Design review of an antibody Fv against a Clostridium biotin/lipoyl attachment protein

A single glutamine, held by hydrogen bonds from two heavy-chain loops, marks the site where this antibody Fv sits on its target, a biotin/lipoyl attachment protein from Clostridium. All structures and effects of mutation described here are computed predictions, not measurements.

Target: MKYMVTVNNKKYEVEVMDNSQKENLENEIKNTNEIKEPLKAPMPGTIIDIKVNIGDSVKRGDTLFILEAMKMESEIASPWDGIIKEIQVIKGASVDTNDILAVFE

Starting design: VH: EVQLVESGGGLIQPGGSLRLSCVVSGFTVELALMSWIRQAPGKGLEWVSVIRSKDKTHYADSVKGRFTISRDSSQNTLYLQMNSLRAEDTAVYYCARVGNPSMAWGQGTLVTVSS VL: DIQMTQSPSPLSASVGDRVTITCQASQDISYDLNWYQQKPGKAPKLLIHDADKLAAGVPSRFSGSGSGTDFTFTISSLQPEDIATYYCQQYRKEPLTFGGGTKVEIK

The predicted pose of the binder on its target:
């Protein structure tokens, strides 16, 4: 049985399922909760190095960017295993907190 | 396959306006670092403008206040609005997706500013 | 803005010659320099990135060297298909800027 539900001005179609279908949906939702959010700058600063290119495969913990803030260099590590889909900065870019640096597939 | 296709170039008189379009495929224009680069006939390449997330933009001094870079994610299209055109703006204009280290380029569209 | 100065321009050479093009940046750009080849009516093609790294599929006769402000691009043995205009480009700091270009011709 299907229902339309509005949350924050967005409409969703919801289907009521038995327990076996619910288990499959929960597994599917758990997998989609592993969708990789963009890597964002943790603070304002300047990107002084970029260690990856579009299409590169990376592992969690790999250094992807070097950010200079307050005369200190910080490594920005990948939070996931994944493939780099886009890079939104070049070397020398000034970034603010939460500016997107990279997008994963 | 990544493709970038520029259009909107043509002949215009000084002081006129044109809008260039770049339709992209194989990637999402909103998620990429996008740029316009121009090349005057017989001359070198010049960065014109760049746009990235949160609509952060940067312009060459030669075009500041006259040109506006923008995008429309619903049409997967990058734009360059060119106002108050001058003879020295005559060039082939390239659309590019900027990567590290390489860029993906379009074929270019010719803008001629002449009386 | 970081200005990029190329020399010579133009350059005439014979097939088989070693060709050398220099590029000077107005301030330190470390290794953040690309070299592009552009043939008439075509978009530029990346040959060298990070000053000395050959791009995929580019013949080994092309090379680059240098760091800081002084950079060199070399064709070890000029071939007829290498007739083009060559540009350096810094990507250390926005706006990204190009050299004025060096047109390589057969004499």
């Amino acid at each position: 049985m299907k229902y339309m539900v509005t949350v924050n001005n967005k409409k969703y179609e919801v289907e009521v399922m038995d327990n076996s279908q619910k288990e499959n949906l929960e597994n599917e939702i758990k997998n989609t909760n592993e969708i990789k959010e963009p890597l964002k700058a943790p603070m304002p600063g300047t990107i002084i190095d970029i260690k990856v290119n579009i299409g590169d495969s990376v592992k969690r913990g790999d250094t992807l960017f070097i950010l200079e803030a307050m005369k200190m260099e910080s490594e920005i590590a990948s939070p996931w295993d994944g493939i780099i889909k886009e890079i939104q900065v070049i070397k020398g870019a000034s970034v603010d907190t939460n500016d997107i640096l990279a997008v994963f597939e | 396959e990544v493709q970038l296709v520029e259009s909107g170039g043509g002949l215009i008189q000084p002081g006129g306006s044109l809008r260039l379009s770049c339709v992209v495929s194989g990637f999402t224009v909103e998620l990429a670092l996008m740029s316009w680069i121009r090349q005057a006939p017989g001359k070198g390449l010049e960065w014109v403008s760049v746009i990235r997330s949160k609509d952060k933009t940067h312009y060459a001094d030669s075009v500041k206040g006259r040109f506006t870079i923008s995008r429309d994610s619903s049409q997967n299209t990058l734009y360059l609005q060119m106002n108050s055109l001058r003879a020295e703006d005559t060039a082939v204009y390239y659309c590019a997706r900027v990567g590290n280290p390489s860029m993906a380029w379009g074929q270019g569209t010719l803008v001629t500013v002449s009386s | 803005d970081i200005q990029m100065t190329q020399s010579p321009s133009p350059l005439s050479a014979s097939v088989g010659d070693r060709v050398t093009i220099t590029c000077q940046a107005s301030q330190d750009i470390s290794y953040d320099l690309n070299w592009y080849q552009q043939k008439p009516g075509k978009a530029p093609k990346l040959l060298i990135h990070d000053a000395d790294k050959l791009a995929a599929g580019v013949p080994s006769r092309f090379s680059g060297s240098g760091s800081g402000t002084d950079f060199t691009f070399t064709i070890s043995s000029l071939q007829p298909e290498d007739i083009a205009t060559y540009y350096c480009q810094q990507y250390r700091k926005e706006p990204l800027t190009f050299g004025g270009g060096t047109k390589v011709e057969i004499k």

Numbering is sequential along each chain. H: and L: mark the antibody's heavy and light chains, and residues without a prefix belong to the target.

The glutamine is Gln88, which hydrogen bonds with H:Leu31 and H:Ser53 while H:Leu33 lies against it. H:Arg52 and H:Lys56 pair with Asp99, and H:Lys56 also with Asp96. CDR-H3 meets Ile50, Val52, Asn53, Ile54 and Glu86, and the light chain gathers around Ile90 and Lys91. Each variant is made from the best design so far, the incumbent, and compared with it.

Variant 1. If the starting design takes H:P101S and L:R92N, it is predicted to bind more strongly. In CDR-H3, proline only rests against Asn53, whereas serine hydrogen bonds to it through both backbone and side chain. In CDR-L3, removing arginine takes a positive charge away from Lys91. Either change could outweigh the contacts that L:Asp50 and L:Tyr91 lose with that lysine. Both are carried forward.

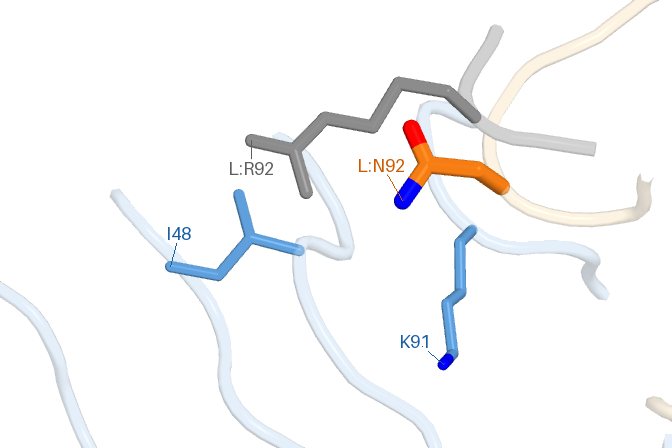
L:R92N near target Ile48 and Lys91, with the old side chain in gray, the new one in orange and target residues in blue. The close-ups each come from a single predicted structure, whose polar contacts are dashed; only those that persist from model to model count as bonds in the text.

Variant 2. In this model, H:L33I with H:N100Q appears to leave the binder far worse at binding. H:Leu33 in CDR-H1 had covered Gln88 and Val89, and H:Asn100 in CDR-H3 had hydrogen bonded to Asn53 and the backbone of Ile50 and Val52. The variant finds no reliable placement, so its contacts cannot be read or the blame divided.

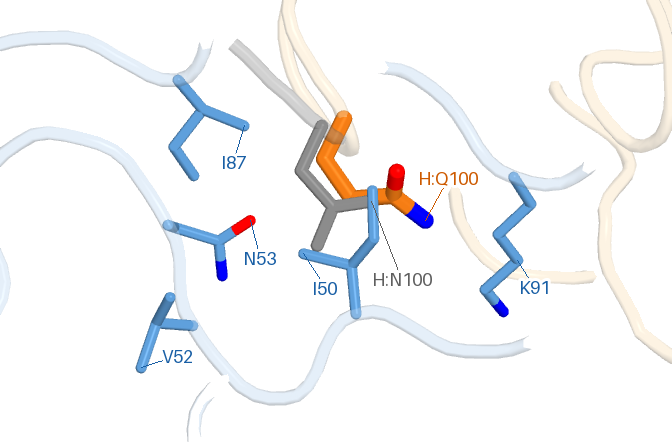
H:N100Q with target Ile50, Val52, Asn53, Ile87 and Lys91.

Variant 3. The L:K93G variant, set against the incumbent, is a stronger predicted binder. This CDR-L3 position only grazes Ile90 and Lys91 before and after, so direct contacts do not explain the gain. Less positive charge near Lys91, or a more flexible loop, may be responsible. The glycine is kept.

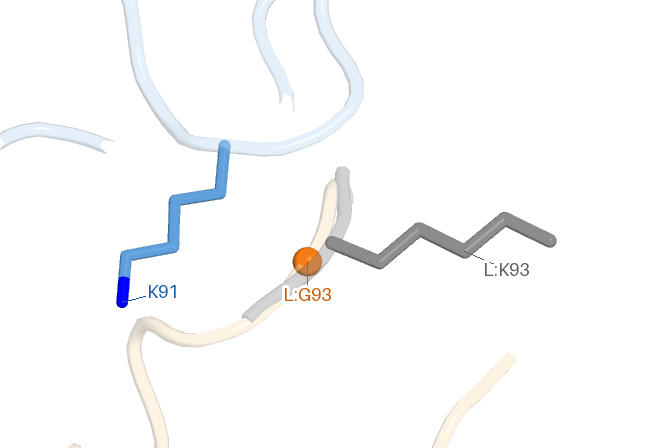
L:K93G beside target Lys91.

Variant 4. Predicted binding by the H:E30V, H:L33I variant trails the incumbent's by a wide margin. Isoleucine still lies on Gln88 and Val89, but CDR-H1 position 30 loses its backbone hydrogen bond to Gln88. So does H:Ser53, and H:Arg52 lets go of Ser94. The new side chains, both branched close to the backbone, may unsettle the loops. H:L33I has now featured in two large losses, though never alone.

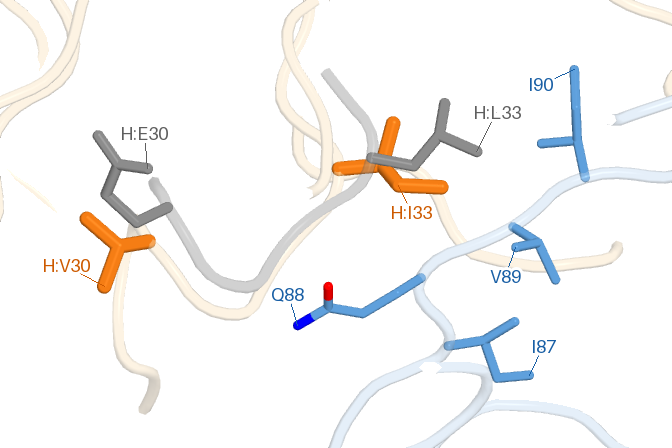
H:L33I and H:E30V with target Ile87, Gln88, Val89 and Ile90.

Variant 5. H:K54R with L:E94L yields a binder expected to grip the target less firmly. In CDR-H2, arginine keeps the salt bridge to Asp99 but drops the lysine's hydrogen bond to the Thr97 backbone. In CDR-L3, leucine stays against Ile90 but loses the backbone-to-backbone bond with Lys91. Either missing bond could account for the decline.

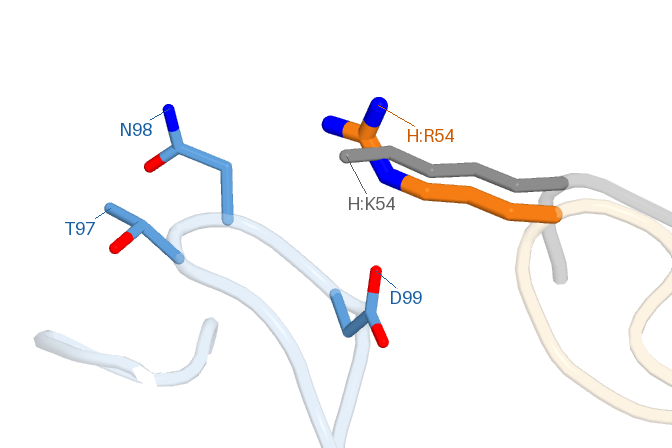
H:K54R with target Thr97, Asn98 and Asp99.

Variant 6. Introduce H:S53R and the prediction is a steep decline in binding. This CDR-H2 position keeps its backbone bond to Gln88 and its contact with Ile100, while neighbouring H:Lys54 loses its bond to Thr97. So small a change in contacts hardly explains the drop, but arginine may be too bulky for the space serine occupies.

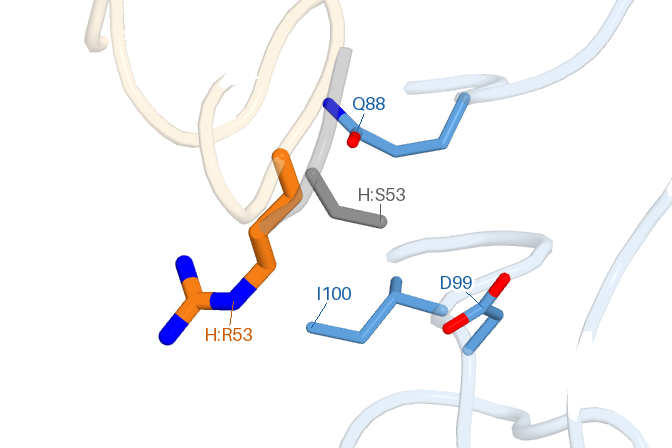
H:S53R with target Gln88, Asp99 and Ile100.

Variant 7. With H:H58R and L:A55Q, the binder should, by prediction, hold the target more strongly. Neither position, in CDR-H2 and CDR-L2 respectively, touches the target consistently before or after. The contacts offer no explanation, and an indirect effect on loop shape or charge is only a possibility. Both mutations join the incumbent.

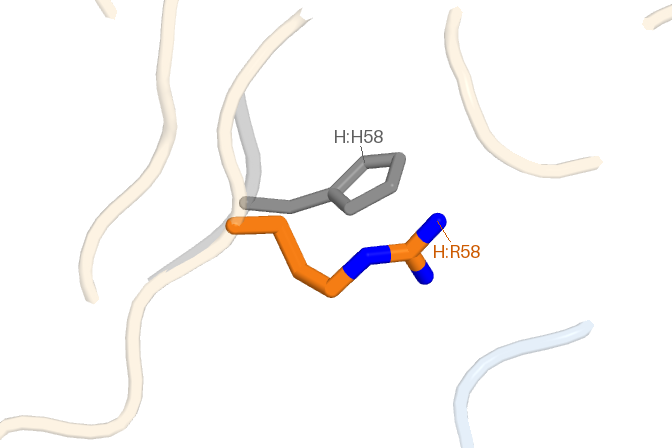
H:H58R, with no target residue close enough to be drawn.

Variant 8. Restoring the original residues with H:S101P and L:N92R appears, in the model, to leave binding much poorer. Proline has neither a backbone NH nor a hydroxyl, and both hydrogen bonds to Asn53 disappear. Arginine returns to the fringe of Lys91 and Gly92. This supports variant 1, although the two mutations again move together.

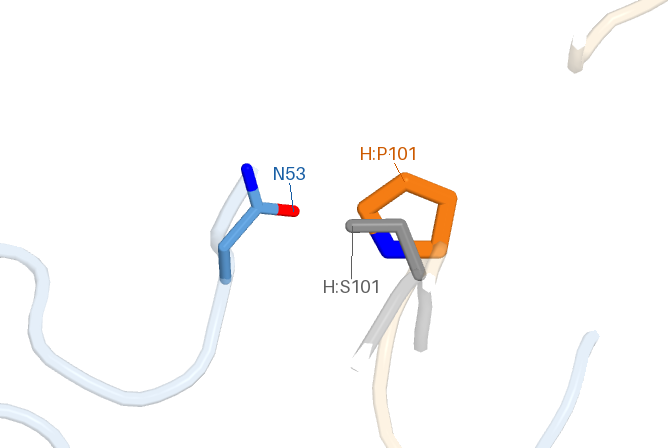
H:S101P beside target Asn53.

Variant 9. The H:G99K variant is a far weaker predicted binder than the incumbent. This CDR-H3 glycine only brushes Asn53, Ile54 and Ile87. Lysine leans on Ile54, but H:Arg97 loses its own contact there, H:Asn100 leaves Ile50, and H:Ser53 loses a bond to the Ile100 backbone. A few new contacts do not compensate, suggesting that the loop seats best with no side chain here.

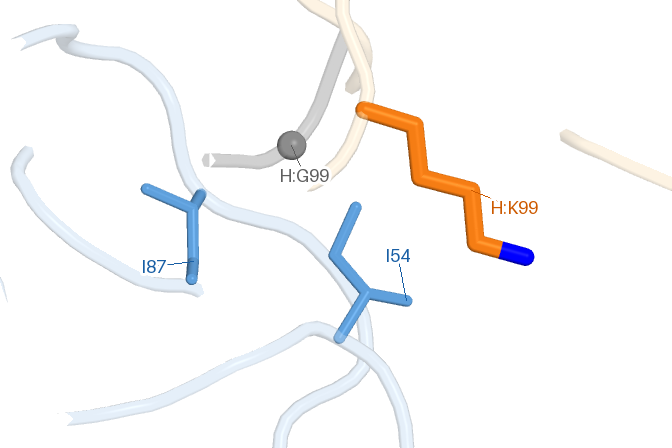
H:G99K with target Ile54 and Ile87.

Variant 10. Modelled binding with H:R97H and L:E94S falls well short of the incumbent's. H:Arg97 in CDR-H3 had lain against Ile54 and formed a salt bridge with Glu86. The Fv now adopts a different pose, with histidine at Pro42 and Met43 and L:Ser94 making no consistent contact. Losing the salt bridge, the backbone bond to Lys91, or both may have released the original pose.

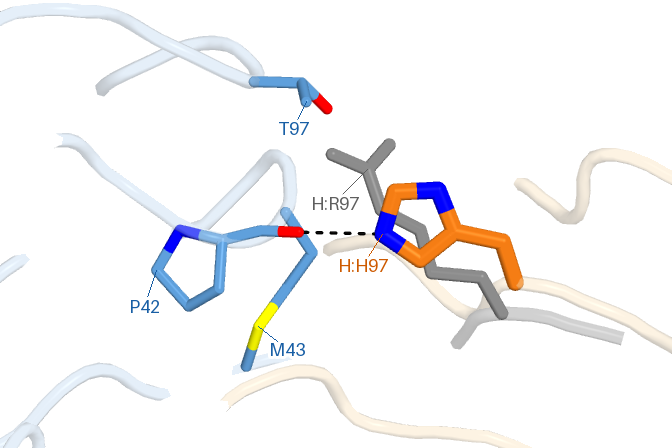
H:R97H with target Pro42, Met43 and Thr97, the old binder laid onto the new pose.

Variant 11. H:S102N with L:Y91L gives a looser predicted grip on the target. In CDR-H3, asparagine trades serine's packing on Ile54 for contact with Asn53 and a hydrogen bond to the Ile54 backbone. In CDR-L3, leucine skims Lys91 much as tyrosine did. The extra bond brings no net benefit, and the contacts do not show which mutation costs more.

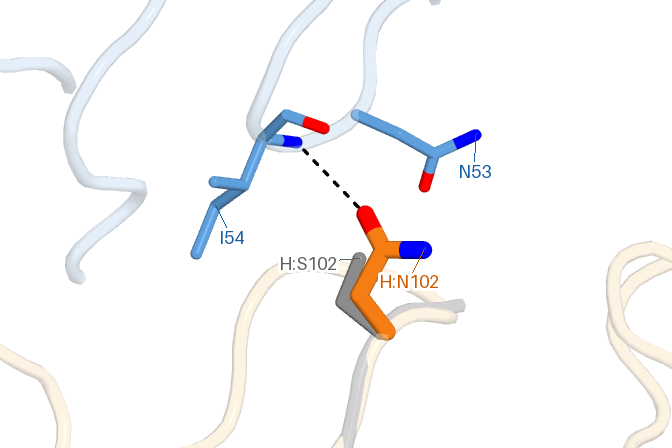
H:S102N with target Asn53 and Ile54.

Variant 12. Introduce H:R97H and H:N100I, and computed binding drops sharply. Histidine hydrogen bonds to Glu86 but gives up the salt bridge and the Ile54 contact. Isoleucine touches Ile50, Asn53, Ile87 and Ile90, yet cannot reproduce asparagine's bonds to Val52 and Asn53, and H:Ser101 loses its backbone bond to Asn53. Broader nonpolar contact seems a poor exchange for these polar links.

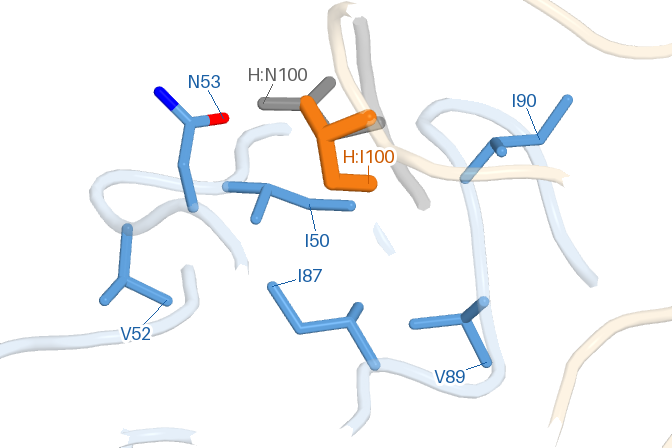
H:N100I with target Ile50, Val52, Asn53, Ile87, Val89 and Ile90, the old binder laid onto the new pose.

Variant 13. If the incumbent takes H:S53D and H:G99N, it is expected to bind less strongly. Aspartate, which cannot donate a hydrogen bond as serine does, loses the link to the Ile100 backbone and brings negative charge near Asp99. Asparagine adds packing on Asn53 and Ile54 and a bond to the Ile54 backbone, but H:Ser101 loses its backbone bond to Asn53. Either mutation could be responsible.

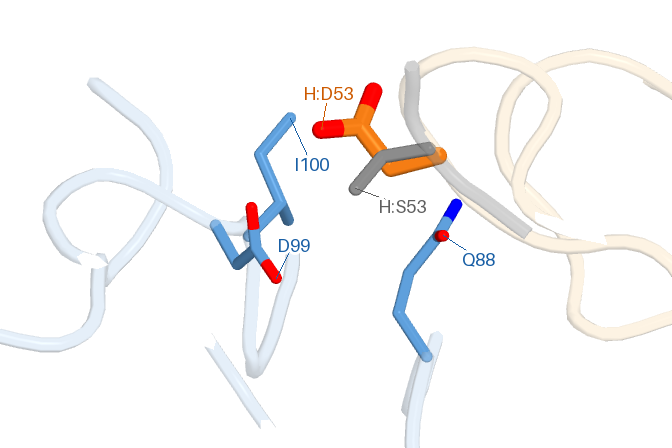
H:S53D with target Gln88, Asp99 and Ile100.

Variant 14. In this model, H:S102W appears to make the binder worse at binding. Tryptophan rests on Ile54 just as serine does, and its large ring finds no new partner. The contacts leave the loss unexplained, but together with variant 11 it suggests that a small residue suits this position.

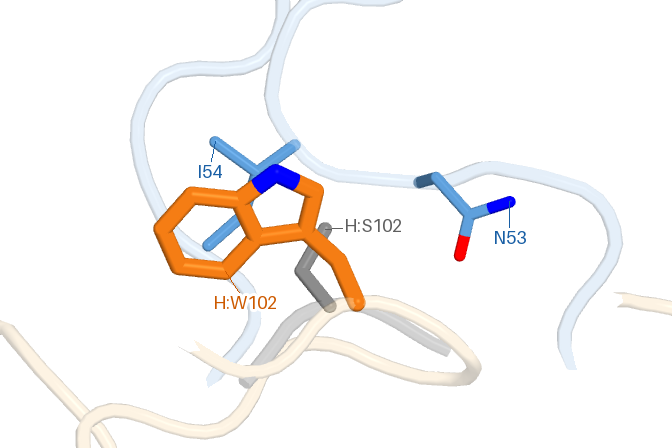
H:S102W with target Asn53 and Ile54.

Variant 15. The H:L31V, H:G99P variant is predicted to be a much weaker binder than the incumbent. In CDR-H1, the shorter valine keeps the backbone bond to Gln88 but no longer reaches Val103. Proline settles on Ile54, while H:Arg97 loses that contact and H:Ser101 its backbone bond to Asn53. The disturbance of CDR-H3 recalls variant 9, though valine may share the blame.

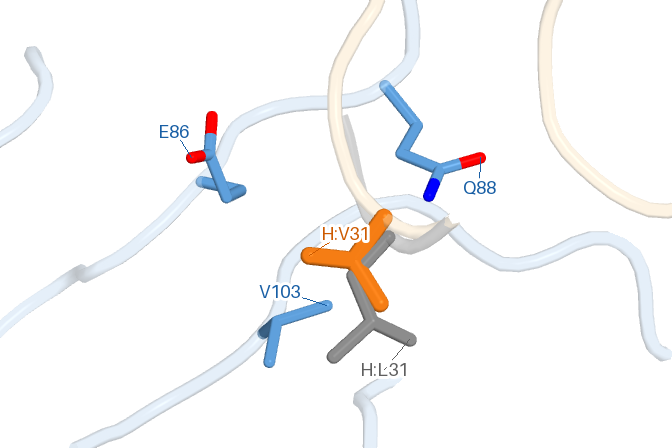
H:L31V with target Glu86, Gln88 and Val103.

Variant 16. Computed binding by the H:N100L variant lags far behind the incumbent's. Leucine lies against Ile50 and Ile90, but the hydrogen bonds to Val52 and Asn53 vanish, as does the backbone bond from H:Ser101 to Asn53. This single mutation isolates the position: despite the isoleucines around it, the spot appears to need asparagine's amide, and variant 2 hints that its length matters too.

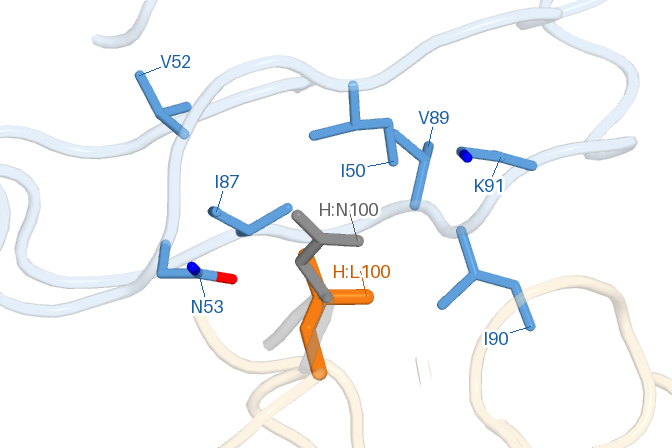
H:N100L with target Ile50, Val52, Asn53, Ile87, Val89, Ile90 and Lys91.

Variant 17. H:A32M with H:G99D yields a binder with a far weaker predicted hold. The original alanine in CDR-H1 sits at the edge of Glu86 and Gln88, and the glycine at the edge of Asn53, Ile54 and Ile87. The model cannot place the variant with confidence, so crowding by the larger side chains, or repulsion between aspartate and Glu86, remains conjecture.

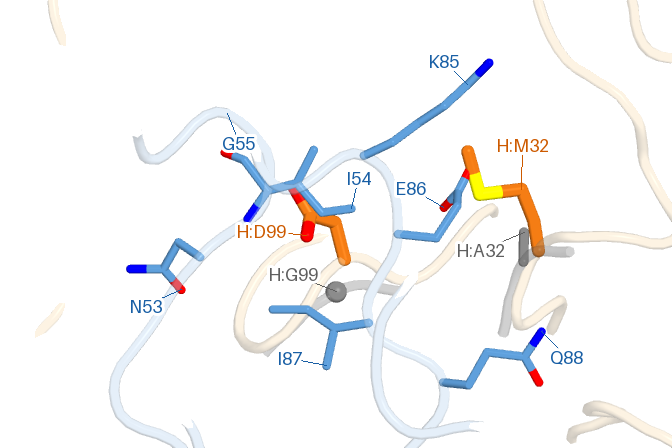
H:G99D and H:A32M with target Asn53, Ile54, Gly55, Lys85, Glu86, Ile87 and Gln88, the variant laid onto the earlier design's pose.

Variant 18. Introduce L:Y91W and the result is a decline in predicted binding. Tryptophan presses against Lys91, which tyrosine only skims, so the added contact does not explain the loss. Since the leucine of variant 11 brought no gain either, tyrosine may simply fit its own antibody surroundings better.

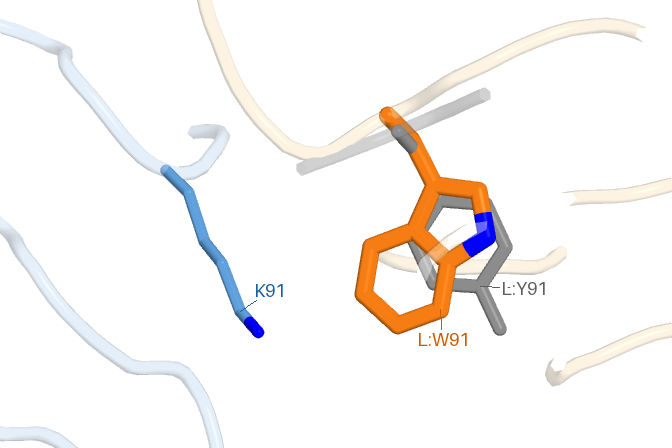
L:Y91W beside target Lys91.

The best design overall is variant 7, carrying H:H58R, H:P101S, L:A55Q, L:R92N and L:K93G. Its predicted binding is far better than the starting design's, and its modelled interface is moderately confident.

Final design: VH: EVQLVESGGGLIQPGGSLRLSCVVSGFTVELALMSWIRQAPGKGLEWVSVIRSKDKTRYADSVKGRFTISRDSSQNTLYLQMNSLRAEDTAVYYCARVGNSSMAWGQGTLVTVSS VL: DIQMTQSPSPLSASVGDRVTITCQASQDISYDLNWYQQKPGKAPKLLIHDADKLQAGVPSRFSGSGSGTDFTFTISSLQPEDIATYYCQQYNGEPLTFGGGTKVEIK

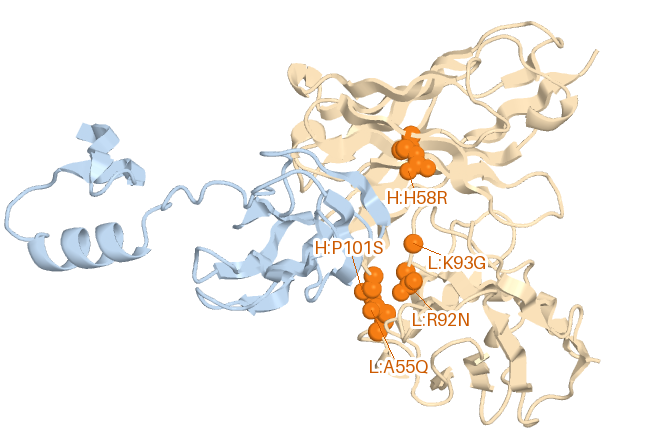
The whole final complex, with the target in pale blue, the binder in pale orange and side chains that differ from the start as orange spheres.

The predictions favor a binder that meets the target's Ile50 to Ile54 stretch with a compact, polar CDR-H3. That means glycine at H:99, asparagine at H:100 to bond with Val52 and Asn53, serine at H:101 for further bonds to Asn53, and a small residue at H:102 against Ile54. Arginine at H:97 supplies the reach and charge for Glu86, although it is only ever replaced alongside another mutation.

Around Gln88, the favored design keeps leucines at H:31 and H:33 to cover Val103, Val89 and Ile90, and a small hydrogen-bond donor at H:53 for the Ile100 backbone. H:Arg52 and H:Lys56 answer the acidic Asp96 and Asp99, while L:Asp32, L:Glu94 and L:Leu96 hold Lys91 and Ile90. These contacts persist in the best design, but none is tested singly. Near Lys91, the predictions favor tyrosine at L:91 and uncharged residues at L:92 and L:93.

They disfavor a side chain at H:99, a hydrophobic residue at H:100 and bulk at H:53 or H:102, and they give reason for caution with proline at H:101 and isoleucine at H:33. On this surface, extra packing repeatedly fails to make up for a lost hydrogen bond.